The target is a bacterial peptidase S12 Pab87-related C-terminal domain-containing protein.

Target sequence (residues unprefixed): MGTLLGFDYSKPPASPAPASKNSAYLGRYTNDFFGEISVVEKEGGLAIIQGPKKMTFAMKHYDRDTFTYETEGENAVGRSGITFTIGPDGKATQVLVENLNVRGEGAFKRVPDQK

Starting antibody Fv (heavy chain H:, light chain L:, each numbered sequentially): VH: QVQLPESGPRLVKPSETLSLTCSVSGESISNFYAVWTWIRQHPGKGLEWIGNINALGRASYSPSLKTRLTISIDTSKNQFYLRLNSATAADTAVYYCARSQPVKDEETGLQPLIEVWGQGTTVTVSS VL: DIVMTQSPLSLPVTPGEPASISCRSSQSLLYNNGNSRLDWYLQKPGQSPQLLIYLASNRTSGVPDRFSGSGSGTYFTLKISRVEAEDVGVYYCMQYLQRPYTFGQGTKVEIK

A model of the two together, with the target as the first chain:
Amino acid sequence: MGTLLGFDYSKPPASPAPASKNSAYLGRYTNDFFGEISVVEKEGGLAIIQGPKKMTFAMKHYDRDTFTYETEGENAVGRSGITFTIGPDGKATQVLVENLNVRGEGAFKRVPDQK
Amino acid sequence: QVQLPESGPRLVKPSETLSLTCSVSGESISNFYAVWTWIRQHPGKGLEWIGNINALGRASYSPSLKTRLTISIDTSKNQFYLRLNSATAADTAVYYCARSQPVKDEETGLQPLIEVWGQGTTVTVSS
Amino acid sequence: DIVMTQSPLSLPVTPGEPASISCRSSQSLLYNNGNSRLDWYLQKPGQSPQLLIYLASNRTSGVPDRFSGSGSGTYFTLKISRVEAEDVGVYYCMQYLQRPYTFGQGTKVEIK
Repeated sequence: MGTLLGFDYSKPPASPAPASKNSAYLGRYTNDFFGEISVVEKEGGLAIIQGPKKMTFAMKHYDRDTFTYETEGENAVGRSGITFTIGPDGKATQVLVENLNVRGEGAFKRVPDQK
Repeated sequence: QVQLPESGPRLVKPSETLSLTCSVSGESISNFYAVWTWIRQHPGKGLEWIGNINALGRASYSPSLKTRLTISIDTSKNQFYLRLNSATAADTAVYYCARSQPVKDEETGLQPLIEVWGQGTTVTVSS
Repeated sequence: DIVMTQSPLSLPVTPGEPASISCRSSQSLLYNNGNSRLDWYLQKPGQSPQLLIYLASNRTSGVPDRFSGSGSGTYFTLKISRVEAEDVGVYYCMQYLQRPYTFGQGTKVEIK
């Protein structure tokens, strides 16, 4: 392991396992350190929205429930991983955003949908 | 070059508040991806993590200190702060601030963790 | 709290010879992404600590390749393949799997 927090996100596996349907990942996720992030559908794919300026990044599938995104802007640090934990109902319960996980703060728990 | 000098009173009386400033130069503290940290080193002992803060002003704290501890950030002054209420002799230590972030290496494609520490400031809690 | 136990606490070395420091945690440091959340630091005499190794085995920028980290779970090793005079100081391991993040007691490496 020699890349961002031990993972090389620049090269997907040769035979990636398929992702779940997009609806499994959509929603709002929060933690005490970074606040709220969102996963939305955009142009037929997934996008992650993070930070108070609502920075929006296209997600690229990597393997199973892991995606990547390219960090952008003046604070960009390259390509990072986005890994979902899928619960018994087939929907994500947590997302790990690896470039935000430098000191263990990058896991976000899914928040309930509003009515 | 990123530099993180710590400053504040070197002597604090028991029951008073220990207050320290980390002044950041060579980099904006508004870096969303950076983690800003306070650590202390007790006399003749090892290191103790105090807490982290990010550019959003959200902090995480050591549970043993949490009830007395506030870490805050002022992005307009490029500084972050440590405030520890009700000081005791057990709070006597060298206090360090640090910054952790991944940094992309364009030649290797790796994103190593880079961590920079301040020089440390000694605080004595004594009558 | 996760207790980090280093061995030895004092390590006199001869320049040019290898050195090895171990670090044991009271519970597994393995995170669900396969990483062990363990760093190694060196504090040279009169200096602040400096990061050497992150995530058990990755050298940070500027660290010579004579330093290597290994291990997973609860047992970790820092090795120096050929000790140089500039390598003296106190080495610490640190876990950051869960709060509070905790350090080992330190291993003082010195030239004998």

All structures and binding outcomes here are computational predictions, not measurements.

## Round 1: H:L113I

Predicted binding after H:L113I is much weaker. In the parent, the best design so far, this CDR-H3 leucine only grazes V102 and R103. With isoleucine, the antibody cannot be placed reliably on the target. Branching next to the backbone may disturb the loop, but the sparse contacts do not explain so large a loss.

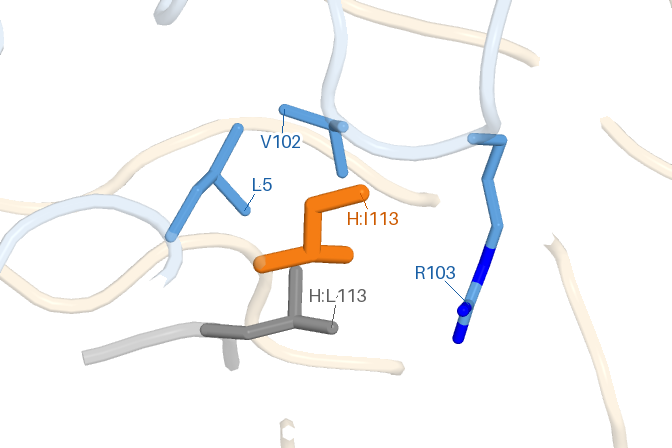
H:L113I overlaid on the parent's pose near L5, V102 and R103, with the old side chain gray, the new one orange and target residues blue. In every panel, a dashed line is a polar contact in that particular model; a bond that most other predictions lack is treated as absent in the text.

## Round 2: H:N54S

The H:N54S variant is predicted to associate with the target far more readily, and it becomes the parent. At this CDR-H2 position, both asparagine and serine lie against F33 and hydrogen-bond to its backbone, but serine also meets F34. The shorter side chain probably lets the loop settle against both phenylalanines. Elsewhere, H:F32 gains contact with Q50, while H:R58 leaves F34.

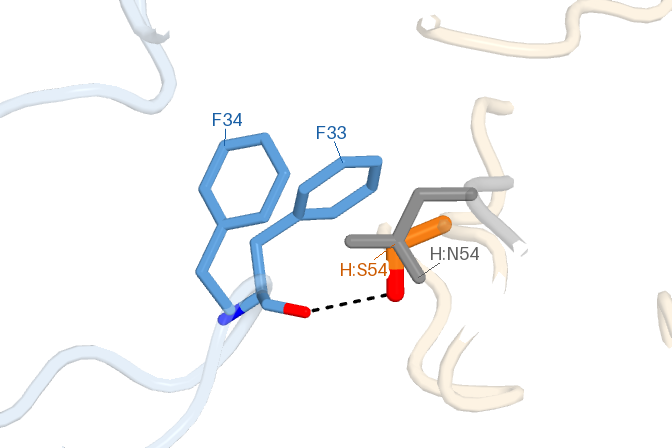
H:N54S beside F33 and F34.

## Round 3: H:F32H

Variant H:F32H shows a loss in computed affinity. The CDR-H1 phenylalanine covers F34, Q50, G51, P52, M55 and L100, whereas histidine offers only a hydrogen bond to Q50. That bond seems a poor exchange for burying a largely nonpolar patch, and phenylalanine stays.

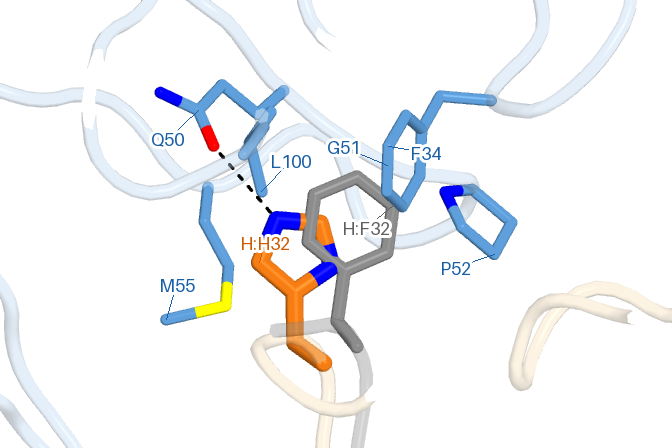
H:F32H among F34, Q50, G51, P52, M55 and L100.

## Round 4: H:A59Y and H:S100D

Incorporating H:A59Y and H:S100D is expected to reduce affinity sharply. In CDR-H2, H:A59 brushes F33, and the tyrosine merely brushes D32. In CDR-H3, H:S100 lightly touches V102 and R103, while the aspartate forms a salt bridge with R103. However, the antibody shifts, separating H:N31 from N75, H:Y33 from T71 and H:V35 from R103. Neither swap can be blamed alone, and both are dropped.

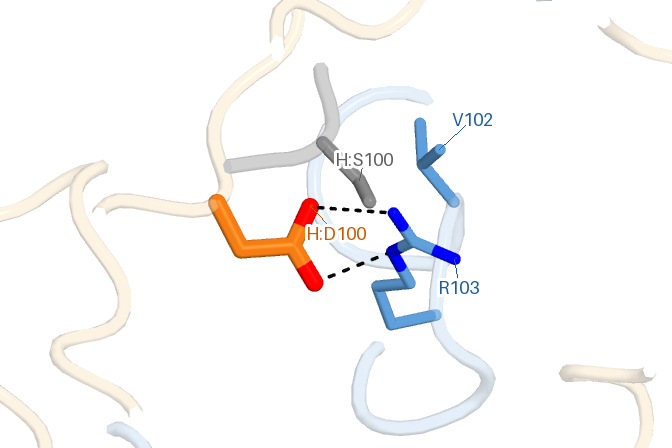
H:S100D near V102 and R103.

## Round 5: H:N31Q

Modelled binding after H:N31Q is much weaker, so asparagine stays. This CDR-H1 residue rests against N75, and glutamine keeps that contact and adds a hydrogen bond. Farther away, H:Q111 loses G78 and L:Y31 loses L96. The longer side chain may disturb the wider fit, though its own contacts do not account for the drop.

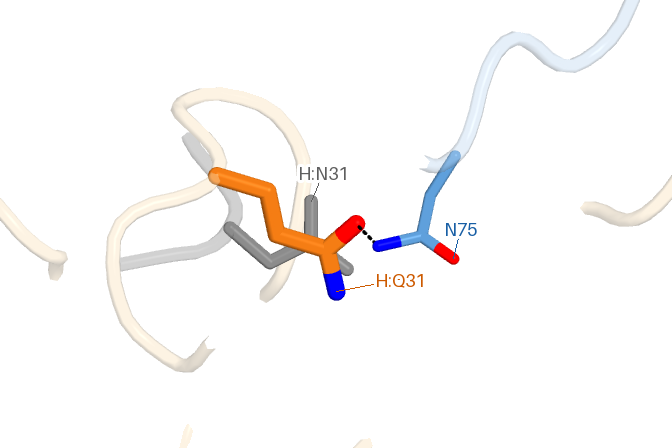
H:N31Q next to N75.

## Round 6: L:Y31L

The L:Y31L variant is predicted to associate less readily than the parent and is set aside. The CDR-L1 tyrosine lies against the target's L96, while leucine only skims N101. Contacts of H:Y33 with T71 and H:P102 with N99 also disappear. Leucine may lack the reach of the aromatic ring.

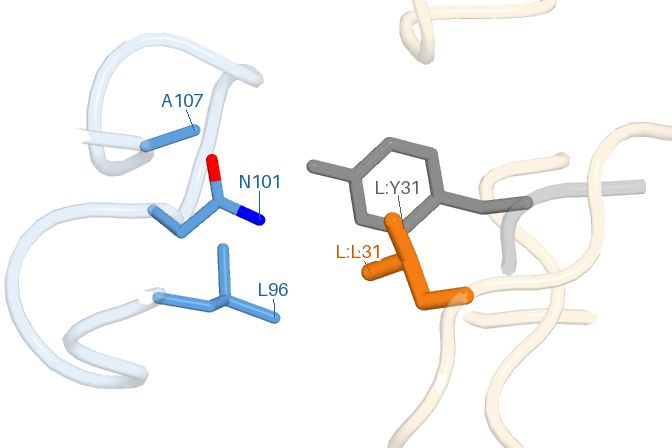
L:Y31L with the target's L96, N101 and A107.

## Round 7: H:L110M

Variant H:L110M shows essentially no change in computed affinity, and the parent stands. The CDR-H3 leucine has only glancing contact with M1 and T3, and methionine with M1. Neither appears to bury enough of the target's N-terminus to matter.

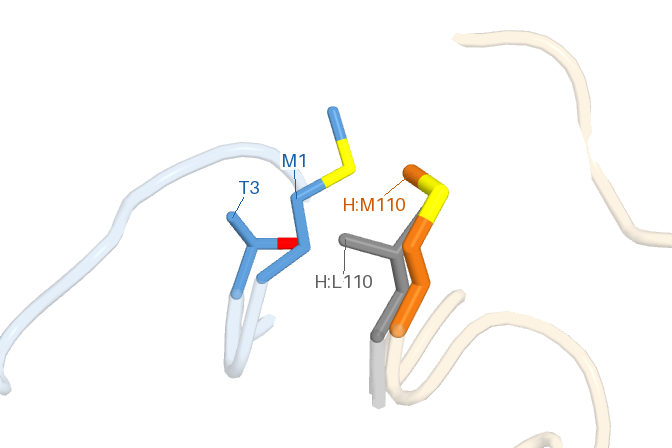
H:L110M near M1 and T3.

## Round 8: H:L56R

Incorporating H:L56R is expected to reduce affinity greatly, so the swap is discarded. The CDR-H2 leucine sits against F34 and P52, whereas the arginine variant yields no dependable binding arrangement. A long, charged side chain is probably a poor match for these nonpolar rings.

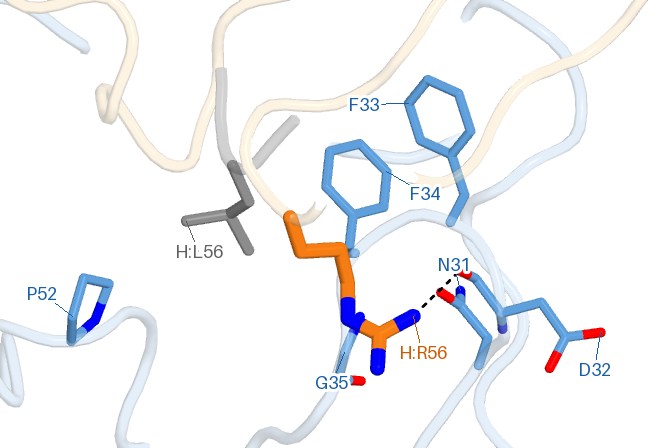
H:L56R with the target's N31 to G35 stretch and P52.

## Round 9: H:L56D

Predicted binding after H:L56D is weaker, and the parent is kept. Aspartate gives up leucine's contacts with F34 and P52, instead touching G35 and hydrogen-bonding to the E36 backbone. The antibody moves: H:Y33 gains Q50 and M55 but loses T71, and H:V35 loses R103. Together with the arginine result, this suggests that the patch disfavors either charge.

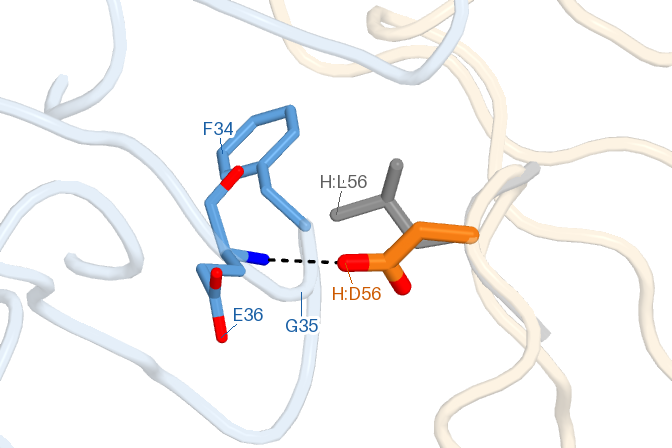
H:L56D near F34, G35 and E36, with the parent overlaid on the variant's pose.

## Round 10: H:L56I

The H:L56I variant is predicted to associate more readily and becomes the parent. Isoleucine preserves leucine's nonpolar contacts with F34 and P52. New hydrogen bonds appear elsewhere, from H:R58 to the backbone of the target's N31 and from H:Q111 to that of V77. The different branching may improve how the antibody sits while keeping the chemistry this patch prefers.

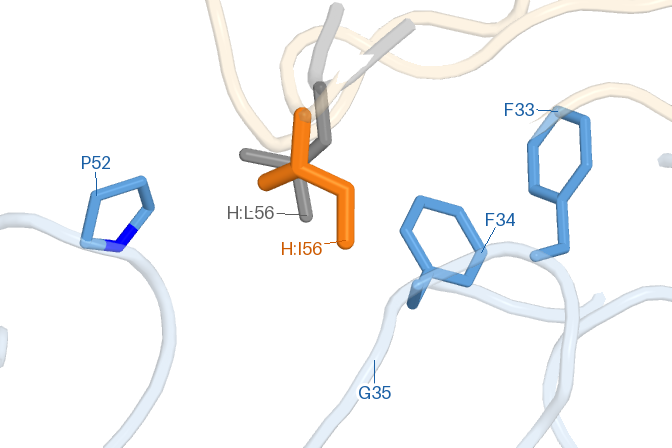
H:L56I beside F33, F34, G35 and P52.

## Round 11: H:I53F

Variant H:I53F shows a loss in modelled affinity and is not kept. Both side chains at this CDR-H2 position scarcely reach F33, so the ring adds no useful contact. H:R58 also loses its hydrogen bond to the N31 backbone, suggesting that the extra bulk distorts the loop.

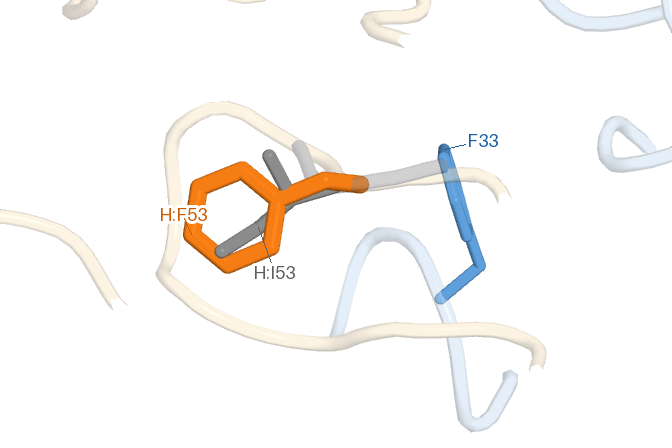
H:I53F near F33.

## Round 12: H:I53Y

Incorporating H:I53Y is expected to reduce affinity severely. Isoleucine makes only marginal contact with F33, yet with tyrosine the antibody's placement becomes uncertain. Since both aromatics fare poorly, this position may support the loop's shape and have little room for a ring. Isoleucine stays.

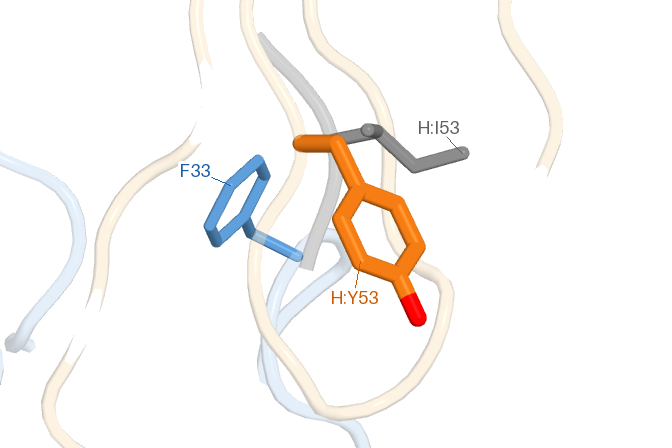
H:I53Y overlaid on the parent's pose near F33.

## Round 13: H:S60R and H:I114K

Predicted binding after H:S60R and H:I114K is stronger, and both swaps enter the parent. In CDR-H2, serine's hydrogen bond to E105 gives way to an arginine salt bridge, and the longer side chain also lies along D32 and F33. In CDR-H3, neither H:I114 nor H:K114 touches the target consistently.

Elsewhere, H:Y33 gains packing against Q50, M55 and N99, while H:P102 loses the target's L4 and H:K104 loses a salt bridge with E70. Arginine's fit to an acidic neighborhood is a plausible source of the gain, but neither swap is tested alone.

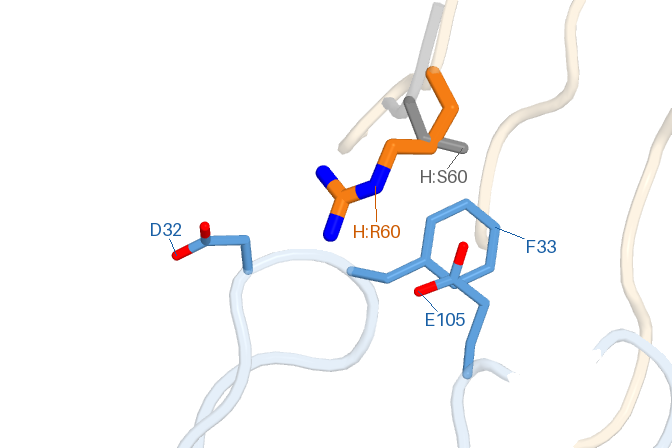
H:S60R with D32, F33 and E105.

## Round 14: L:N35D

The L:N35D variant is predicted to associate about as readily as the parent and is not carried forward. The CDR-L1 asparagine has no lasting target contact, and aspartate only grazes the target's L5 and G6. H:R60 gains packing against E105, while H:R58 loses its bond to the N31 backbone. The position seems too peripheral for the charge to matter.

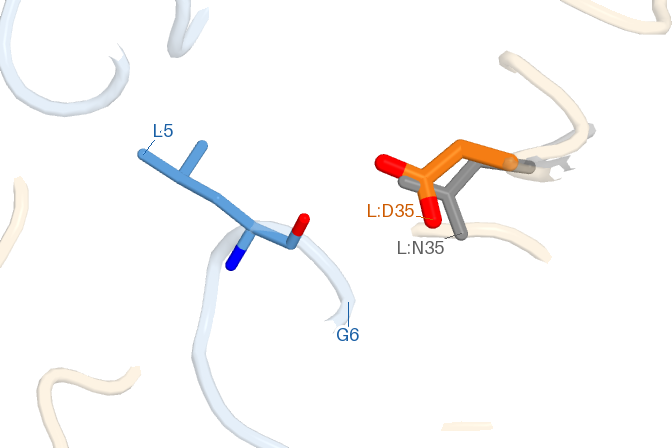
L:N35D near the target's L5 and G6.

## Round 15: H:Y33A and H:S54A

The variant combining H:Y33A and H:S54A shows a large loss in computed affinity and is dropped. The CDR-H1 tyrosine hydrogen-bonds to Q50 and nestles among Q50, M55, T71, V77, N99 and L100, whereas alanine hardly reaches F34, N99 and L100. H:A54 still meets F33 and F34 but lacks serine's bond to the F33 backbone. H:F32 also loses P52 and M55. The missing ring and the missing serine hydroxyl could both contribute, and their effects cannot be separated.

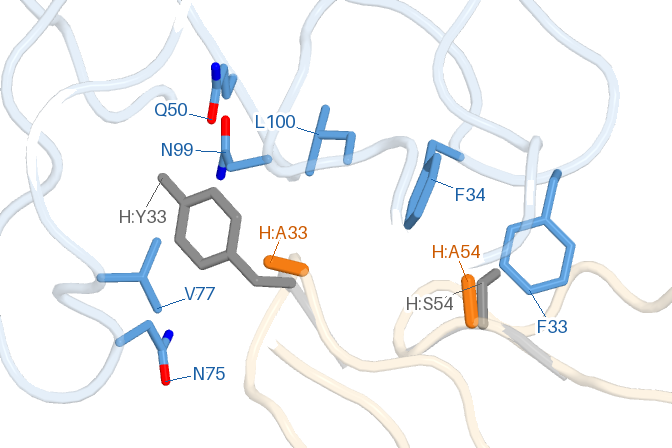
H:Y33A and H:S54A with F33, F34, Q50, N75, V77, N99 and L100.

## Round 16: H:L110F

Incorporating H:L110F is not expected to alter affinity appreciably, so leucine stays. In this parent the leucine rests on D8, while phenylalanine lies against G6 and F7. As with methionine, the result suggests that the target's N-terminal stretch accepts different nonpolar side chains with little preference.

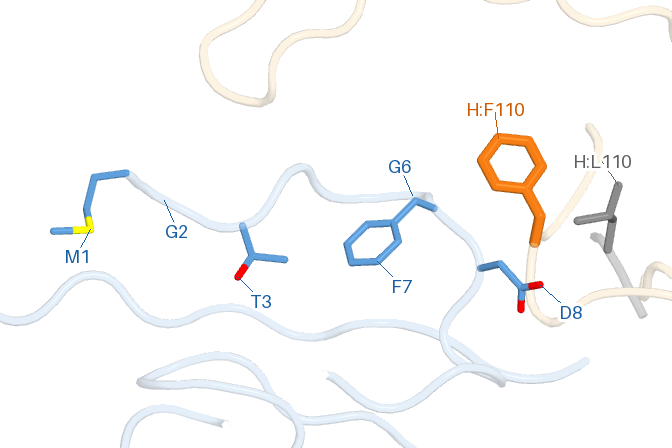
H:L110F near M1, T3, G6, F7 and D8.

## Round 17: H:Y33H and H:I56F

Modelled binding after H:Y33H and H:I56F is much weaker, and neither is kept. Histidine retains T71 and hydrogen-bonds to N99, but gives up tyrosine's contacts with Q50, M55, V77 and L100. H:F56 keeps F34 and P52 and adds G51, while H:F32 loses M55. The reduced CDR-H1 packing is a likely contributor, although crowding by the new phenylalanine cannot be excluded.

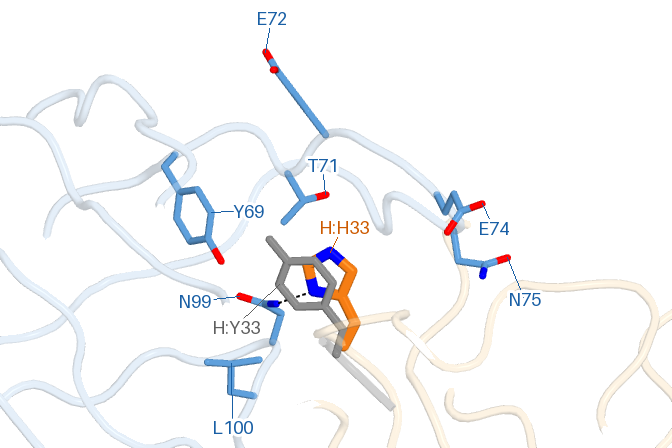
H:Y33H among Y69, T71, N75, N99 and L100.

## What the predictions favor

The best design is the parent from round 13, carrying H:N54S, H:L56I, H:S60R and H:I114K. It is predicted to bind far better than the starting Fv, with a confidently modelled interface.

Final sequence: VH: QVQLPESGPRLVKPSETLSLTCSVSGESISNFYAVWTWIRQHPGKGLEWIGNISAIGRARYSPSLKTRLTISIDTSKNQFYLRLNSATAADTAVYYCARSQPVKDEETGLQPLKEVWGQGTTVTVSS VL: DIVMTQSPLSLPVTPGEPASISCRSSQSLLYNNGNSRLDWYLQKPGQSPQLLIYLASNRTSGVPDRFSGSGSGTYFTLKISRVEAEDVGVYYCMQYLQRPYTFGQGTKVEIK

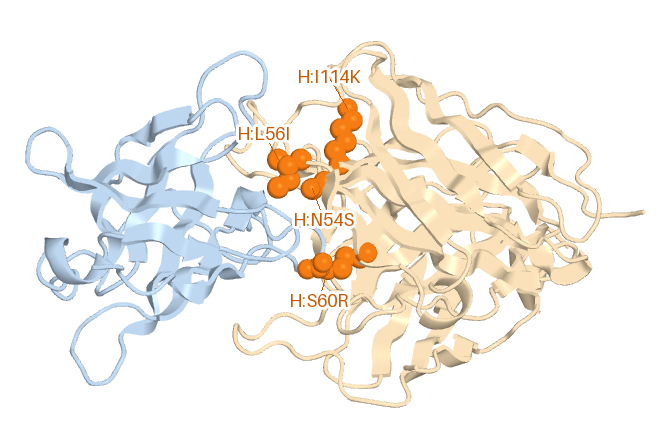
The final complex, with the target pale blue, the antibody pale orange and side chains that differ from the start as orange spheres.

The predictions favor large aromatics at H:F32 and H:Y33, covering the surface around Q50, M55 and L100. Around the target's F33 and F34, they favor a small hydrogen-bonding residue at H:S54 and a branched, nonpolar one at H:I56.

Complementary charges complete the site. R103 pairs with the acidic H:E115 and L:D39 and is also held by L:Y41, L:Y96 and L:Y101, while E105 pairs with the basic H:R60 and L:R99. Of these antibody positions, only H:60 is varied, and only alongside H:I114K.

In these models, it is best to avoid charge at H:56, aromatics at H:53, glutamine at H:31, isoleucine at H:113 and smaller replacements for the CDR-H1 aromatics or L:Y31. H:L110 and L:N35 tolerate the swaps tried but gain nothing. An added hydrogen bond or salt bridge is no guarantee of better predicted binding, especially when existing packing is lost.